# Antibody Fv variants against an ArsR family transcriptional regulator

The target is an ArsR family transcriptional regulator from the Terrabacteria group.

Target sequence: MELTEDIQKVSQLYKVLSDPTRLRILLILQRGELNVTAIAEELSMEQSAVSHQLKLLRQNRVVKSQREGKTIFYSLDDDHVIDILTQTFKHISHH

Starting Fv (heavy-chain residues prefixed H:, light-chain L:, target unprefixed, each chain numbered sequentially): VH: EVQLQQSGTVLARPGTSVKMSCKASGYSFTVYIIHWVKQRPGQGLEWIGSIQMFDGTANYKQKFKGKAKLTAVTSASTAYMEVNSLTNEDSAVYYCTREDLLTLFAYWGQGTLVTVSA VL: DIQMTQTTSSLSASLGDRVTIGCRASQDVRKHVNWYQQKPDGAVRLLIYYADRLASGVPSRFSGSGSGTHFSLTISNLEQEDIGTYFCHQLFSAPHTFGSGTKLEIK

All structures and effects on binding described here come from computation, not experiment.

## Round 1: H:Asp55

With glycine in place of H:Asp55, the Fv is predicted to bind far less strongly. This CDR-H2 aspartate packs against target Arg24 and forms a salt bridge with it. Glycine can do neither, which may explain why the complex cannot be modelled reliably.

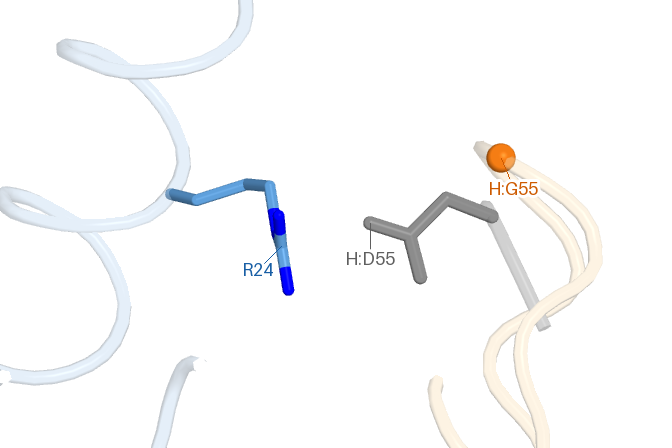
Glycine in place of H:Asp55 near Arg24, with the old side chain gray, the new residue orange and the target blue. Here and below, any dashes link polar atoms that lie close in one sampled model; the text follows the consensus of the predictions, so the two can differ.

## Round 2: H:Gln52

The variant with leucine in place of H:Gln52 binds better in the prediction. This CDR-H2 position trades a hydrogen bond to the Glu42 backbone for packing against Leu43, suggesting that a nonpolar group suits it. Elsewhere, L:His32 gains a hydrogen bond to the Arg31 backbone and H:Asn59 loses one to Ser44. The variant becomes the running best.

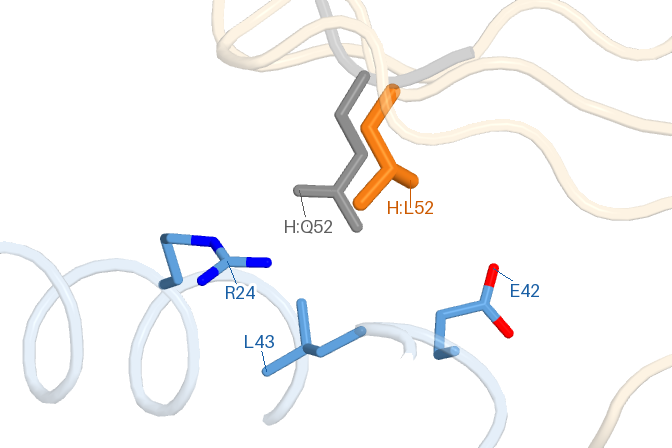
Leucine in place of H:Gln52, with target Arg24, Glu42 and Leu43.

## Round 3: H:Met53

Leucine in place of H:Met53 is likely a major setback. Neither residue makes lasting contact with the target, so direct contacts do not explain the result. The branched side chain may disturb CDR-H2, since neighbouring H:Phe54 loses its packing against Leu27.

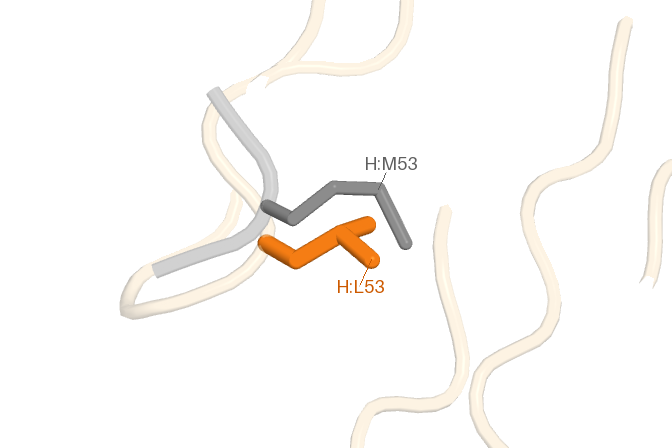
Leucine in place of H:Met53, with no target residue close enough to show.

## Round 4: L:Ser93

The computed effect of proline in place of L:Ser93 is strongly unfavorable. The CDR-L3 serine rests against Ala38, whereas proline only grazes Ala38 and Glu41. Its ring may constrain the loop, as nearby L:Leu91 also loses its backbone hydrogen bond to Arg31.

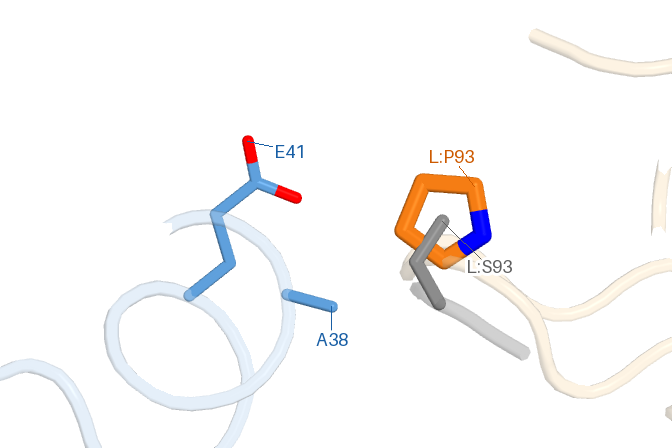
Proline in place of L:Ser93, with target Ala38 and Glu41.

## Round 5: H:Phe54

If the running best carries lysine in place of H:Phe54, it is expected to bind much more weakly. The CDR-H2 ring lies against Arg24 and Leu27, and without it no dependable binding mode emerges. Lysine probably loses nonpolar packing while bringing positive charge close to the arginine.

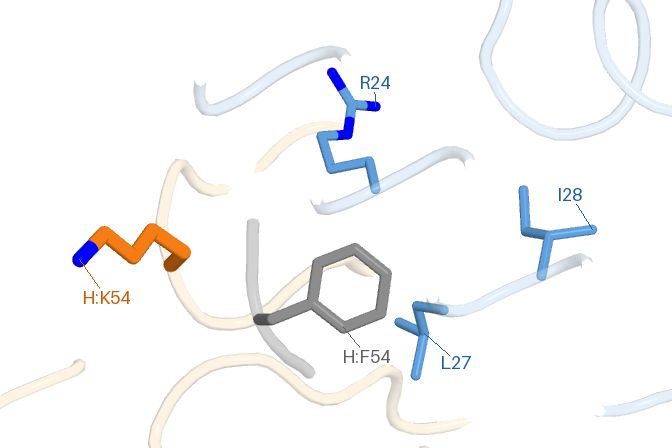
Lysine in place of H:Phe54, with target Arg24, Leu27 and Ile28.

## Round 6: H:Thr57 and L:Arg30

The variant with valine in place of H:Thr57 and tyrosine in place of L:Arg30 binds far worse in the model, and its placement is uncertain. The CDR-H2 threonine only brushes the target, but the CDR-L1 arginine packs against Phe73 and forms salt bridges with Glu33 and Glu68. Losing that charge is a plausible cause, although the two changes cannot be separated.

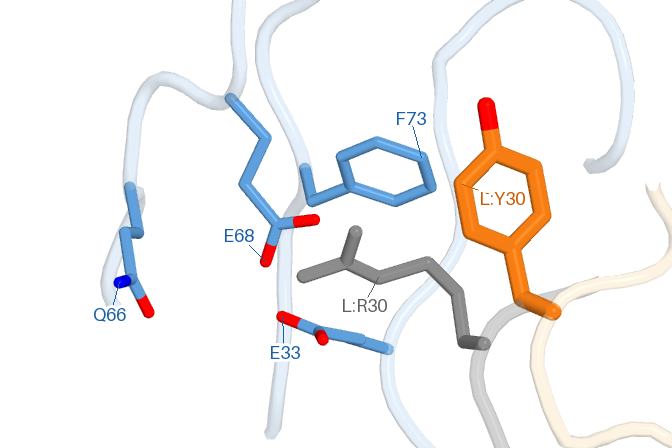
Tyrosine in place of L:Arg30, with target Glu33, Gln66, Glu68 and Phe73.

## Round 7: H:Asp55

Glutamate in place of H:Asp55 is a predicted setback. It retains the salt bridge to Arg24 and adds packing against that residue, so the contacts offer no clear explanation. The charge may limit the damage relative to glycine, while the longer side chain fits less well than aspartate.

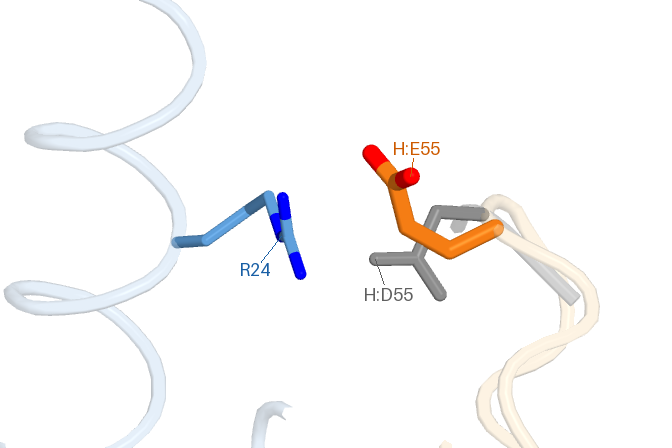
Glutamate in place of H:Asp55, with target Arg24.

## Round 8: L:Asp28

The modelled effect of glycine in place of L:Asp28 is unfavorable. The CDR-L1 aspartate sits near the similarly charged Glu68, and glycine has no stable target contact. Any relief from repulsion may be outweighed by a more flexible loop. L:Ser93 also loses its contact with Ala38.

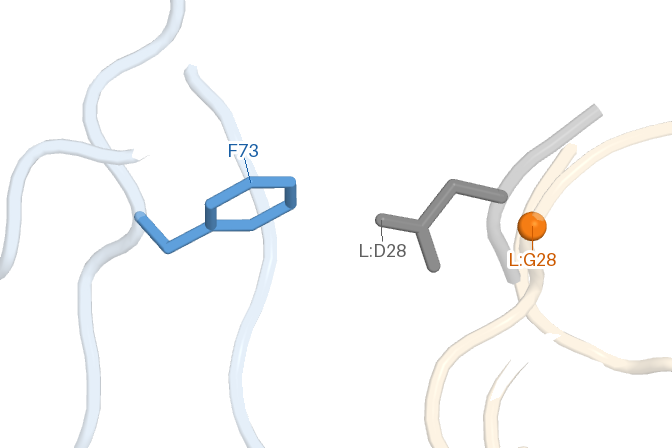
Glycine in place of L:Asp28, with target Phe73.

## Round 9: H:Asp55

With serine in place of H:Asp55, binding is predicted to be far weaker. As with glycine, the complex cannot be modelled with confidence. A neutral hydroxyl apparently cannot replace the carboxylate that pairs with Arg24.

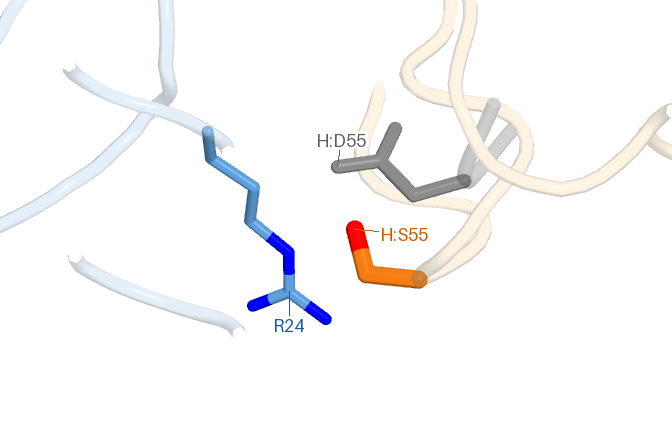
Serine in place of H:Asp55, with target Arg24.

## Round 10: H:Leu52

The variant with arginine in place of H:Leu52 is expected to bind much worse. Leucine packs against Leu43, whereas the arginine variant has no reliable placement. Although acidic Glu42 is close, a long cationic side chain may be crowded here or repelled by Arg24.

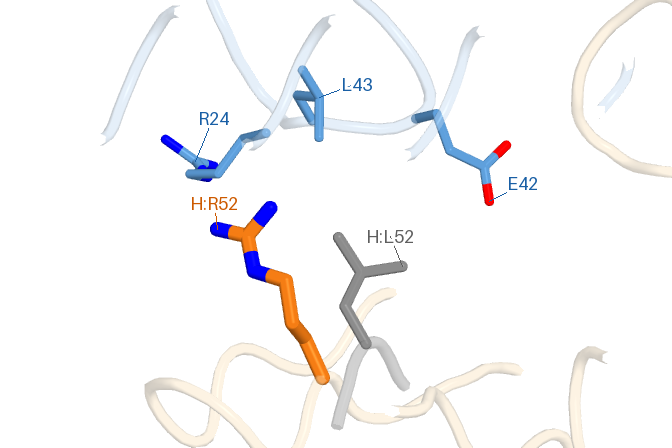
Arginine in place of H:Leu52, overlaid on the earlier design's pose, with target Arg24, Glu42 and Leu43.

## Round 11: L:Ala94

Arginine in place of L:Ala94 is likely a severe setback. The CDR-L3 alanine lightly contacts Glu41 and Glu42, but the opposite charge yields no trustworthy model of the complex. There may be too little room for so large a residue.

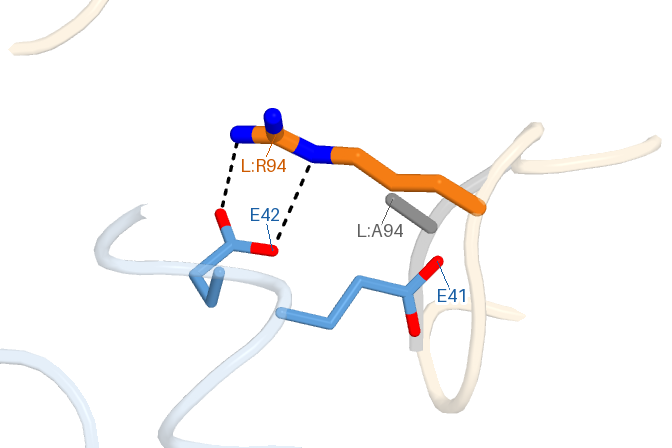
Arginine in place of L:Ala94, with target Glu41 and Glu42.

## Round 12: H:Phe105

The predicted effect of arginine in place of H:Phe105 is favorable. Neither residue at this CDR-H3 position contacts the target consistently, so the benefit is presumably indirect. L:Phe92 gains packing against Asn35, which may reflect a small adjustment of the loops. This variant, which retains H:Leu52, becomes the running best.

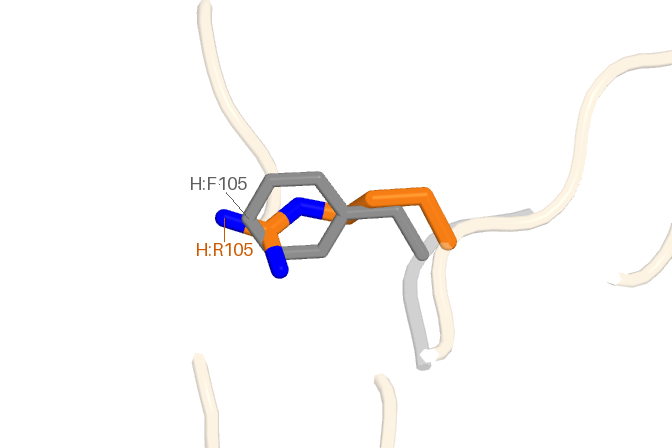
Arginine in place of H:Phe105, with no target residue close enough to show.

## Round 13: H:Ala58

Given leucine in place of H:Ala58, the Fv is predicted to bind about as strongly as before. Both residues only skim Ser44 from CDR-H2, so the added bulk seems to find nothing to pack against. The change is not retained.

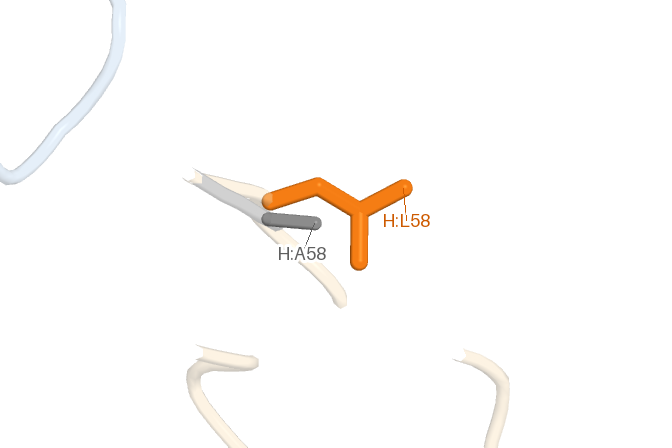
Leucine in place of H:Ala58, with no target residue close enough to show.

## Round 14: L:Leu91 and L:Pro95

The variant with isoleucine in place of L:Leu91 and arginine in place of L:Pro95 binds worse in the prediction. L:Ile91 packs against Arg31 instead of making a backbone hydrogen bond to it. L:Arg95 forms a salt bridge with Glu41, where proline had no regular contact. However, L:His32 and H:Asn59 lose hydrogen bonds to the backbones of Arg31 and Glu41, respectively. These losses may outweigh the new ion pair, but neither CDR-L3 change is tested alone.

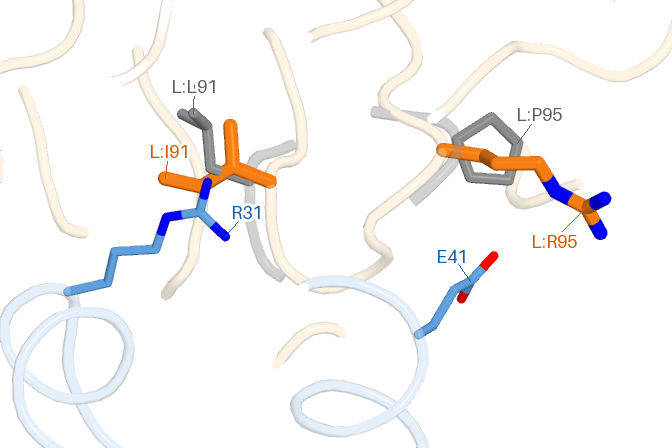
Isoleucine in place of L:Leu91 and arginine in place of L:Pro95, with target Arg31 and Glu41.

## Round 15: L:Phe92

Asparagine in place of L:Phe92 is a setback in the model. The CDR-L3 ring covers Leu34, Asn35, Ala38 and Phe73, while asparagine makes only glancing contact with Leu34 and Ala38. This largely nonpolar patch appears to prefer a broad hydrophobic side chain.

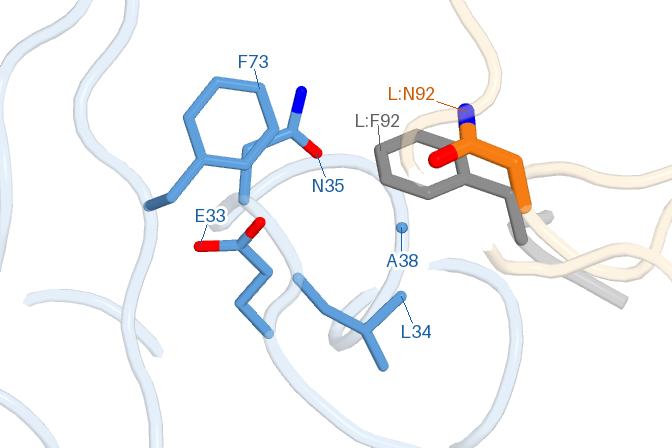
Asparagine in place of L:Phe92, with target Glu33, Leu34, Asn35, Ala38 and Phe73.

## Round 16: H:Tyr27 and L:Asp28

The computed effect of asparagine in place of H:Tyr27, together with proline in place of L:Asp28, is roughly neutral. The CDR-H1 tyrosine loses its packing and hydrogen bond with target Ser93, but H:Ser28 now bonds to that residue's backbone, perhaps compensating. Proline removes the negative charge near Glu68 without adding a contact. Neither change is carried forward.

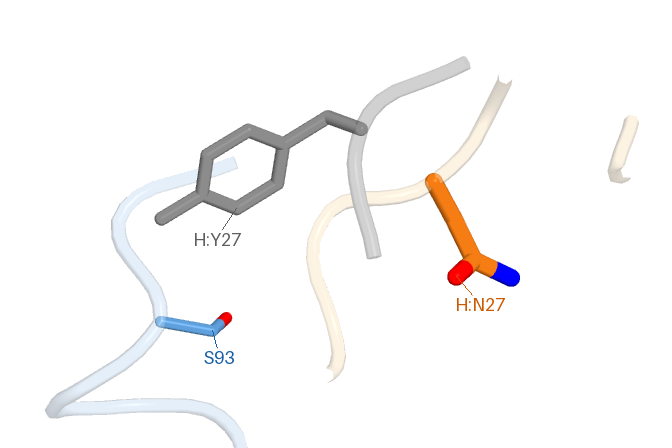
Asparagine in place of H:Tyr27, with target Ser93.

## Round 17: H:Phe29 and L:Ser93

With serine in place of H:Phe29 and alanine in place of L:Ser93, the Fv is predicted to bind more strongly. The CDR-H1 ring packs against target Phe89, Lys90 and Ser93, whereas serine only brushes the last of these. H:Ser28 gains a hydrogen bond to the target Ser93 backbone, and L:Ala93, unlike the earlier proline, preserves packing against Ala38. The loop may settle better without the ring, but neither change can be credited alone. Both enter the running best.

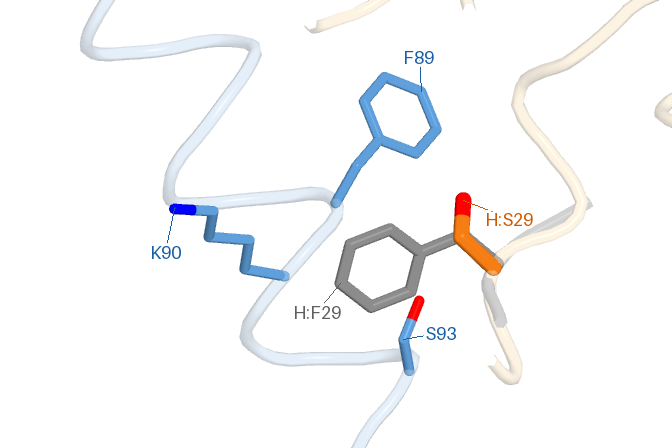
Serine in place of H:Phe29, with target Phe89, Lys90 and Ser93.

## Final design and target preferences

The best design overall carries H:Ser29, H:Leu52, H:Arg105 and L:Ala93. It is predicted to bind far better than the starting Fv, and its interface is modelled with confidence.

Final sequence: VH: EVQLQQSGTVLARPGTSVKMSCKASGYSSTVYIIHWVKQRPGQGLEWIGSILMFDGTANYKQKFKGKAKLTAVTSASTAYMEVNSLTNEDSAVYYCTREDLLTLRAYWGQGTLVTVSA VL: DIQMTQTTSSLSASLGDRVTIGCRASQDVRKHVNWYQQKPDGAVRLLIYYADRLASGVPSRFSGSGSGTHFSLTISNLEQEDIGTYFCHQLFAAPHTFGSGTKLEIK

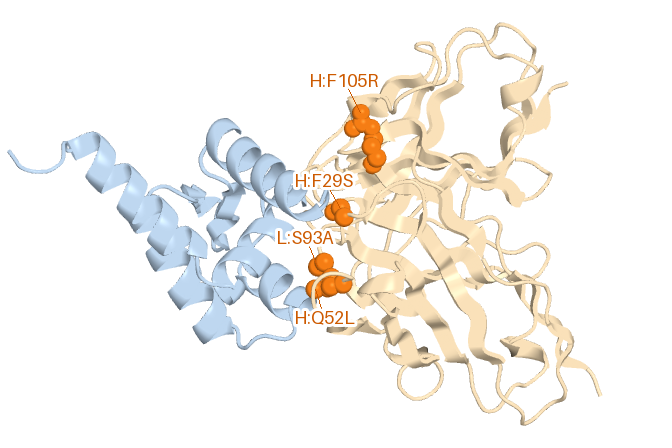
The final complex, with the target pale blue, the Fv pale orange and side chains that differ from the start as orange spheres.

The predictions favor a short acidic side chain, H:Asp55, opposite Arg24. Beside it, they favor hydrophobic residues: H:Phe54 against Arg24 and Leu27, and H:Leu52 near Glu42 and Leu43. On the light chain, they favor aromatic L:Phe92 over the Leu34 and Phe73 patch, small residues at L:93 and L:94, and probably basic L:Arg30 facing Glu33 and Glu68. The final model also relies on contacts from residues never varied, including the H:Glu99 salt bridge to Arg31, leucine packing from CDR-H3 against Leu27 and Phe89, and hydrogen bonds from L:His32, L:His96 and H:Asn59.

The predictions disfavor removing the charge at H:55, placing long cations at H:52, H:54 or L:94, and introducing proline at L:93 or glycine at L:28. They give little support to adding a charge merely because an opposite one lies nearby. Positions away from the target also deserve care, since the models favor keeping methionine at H:53 and introducing arginine at H:105.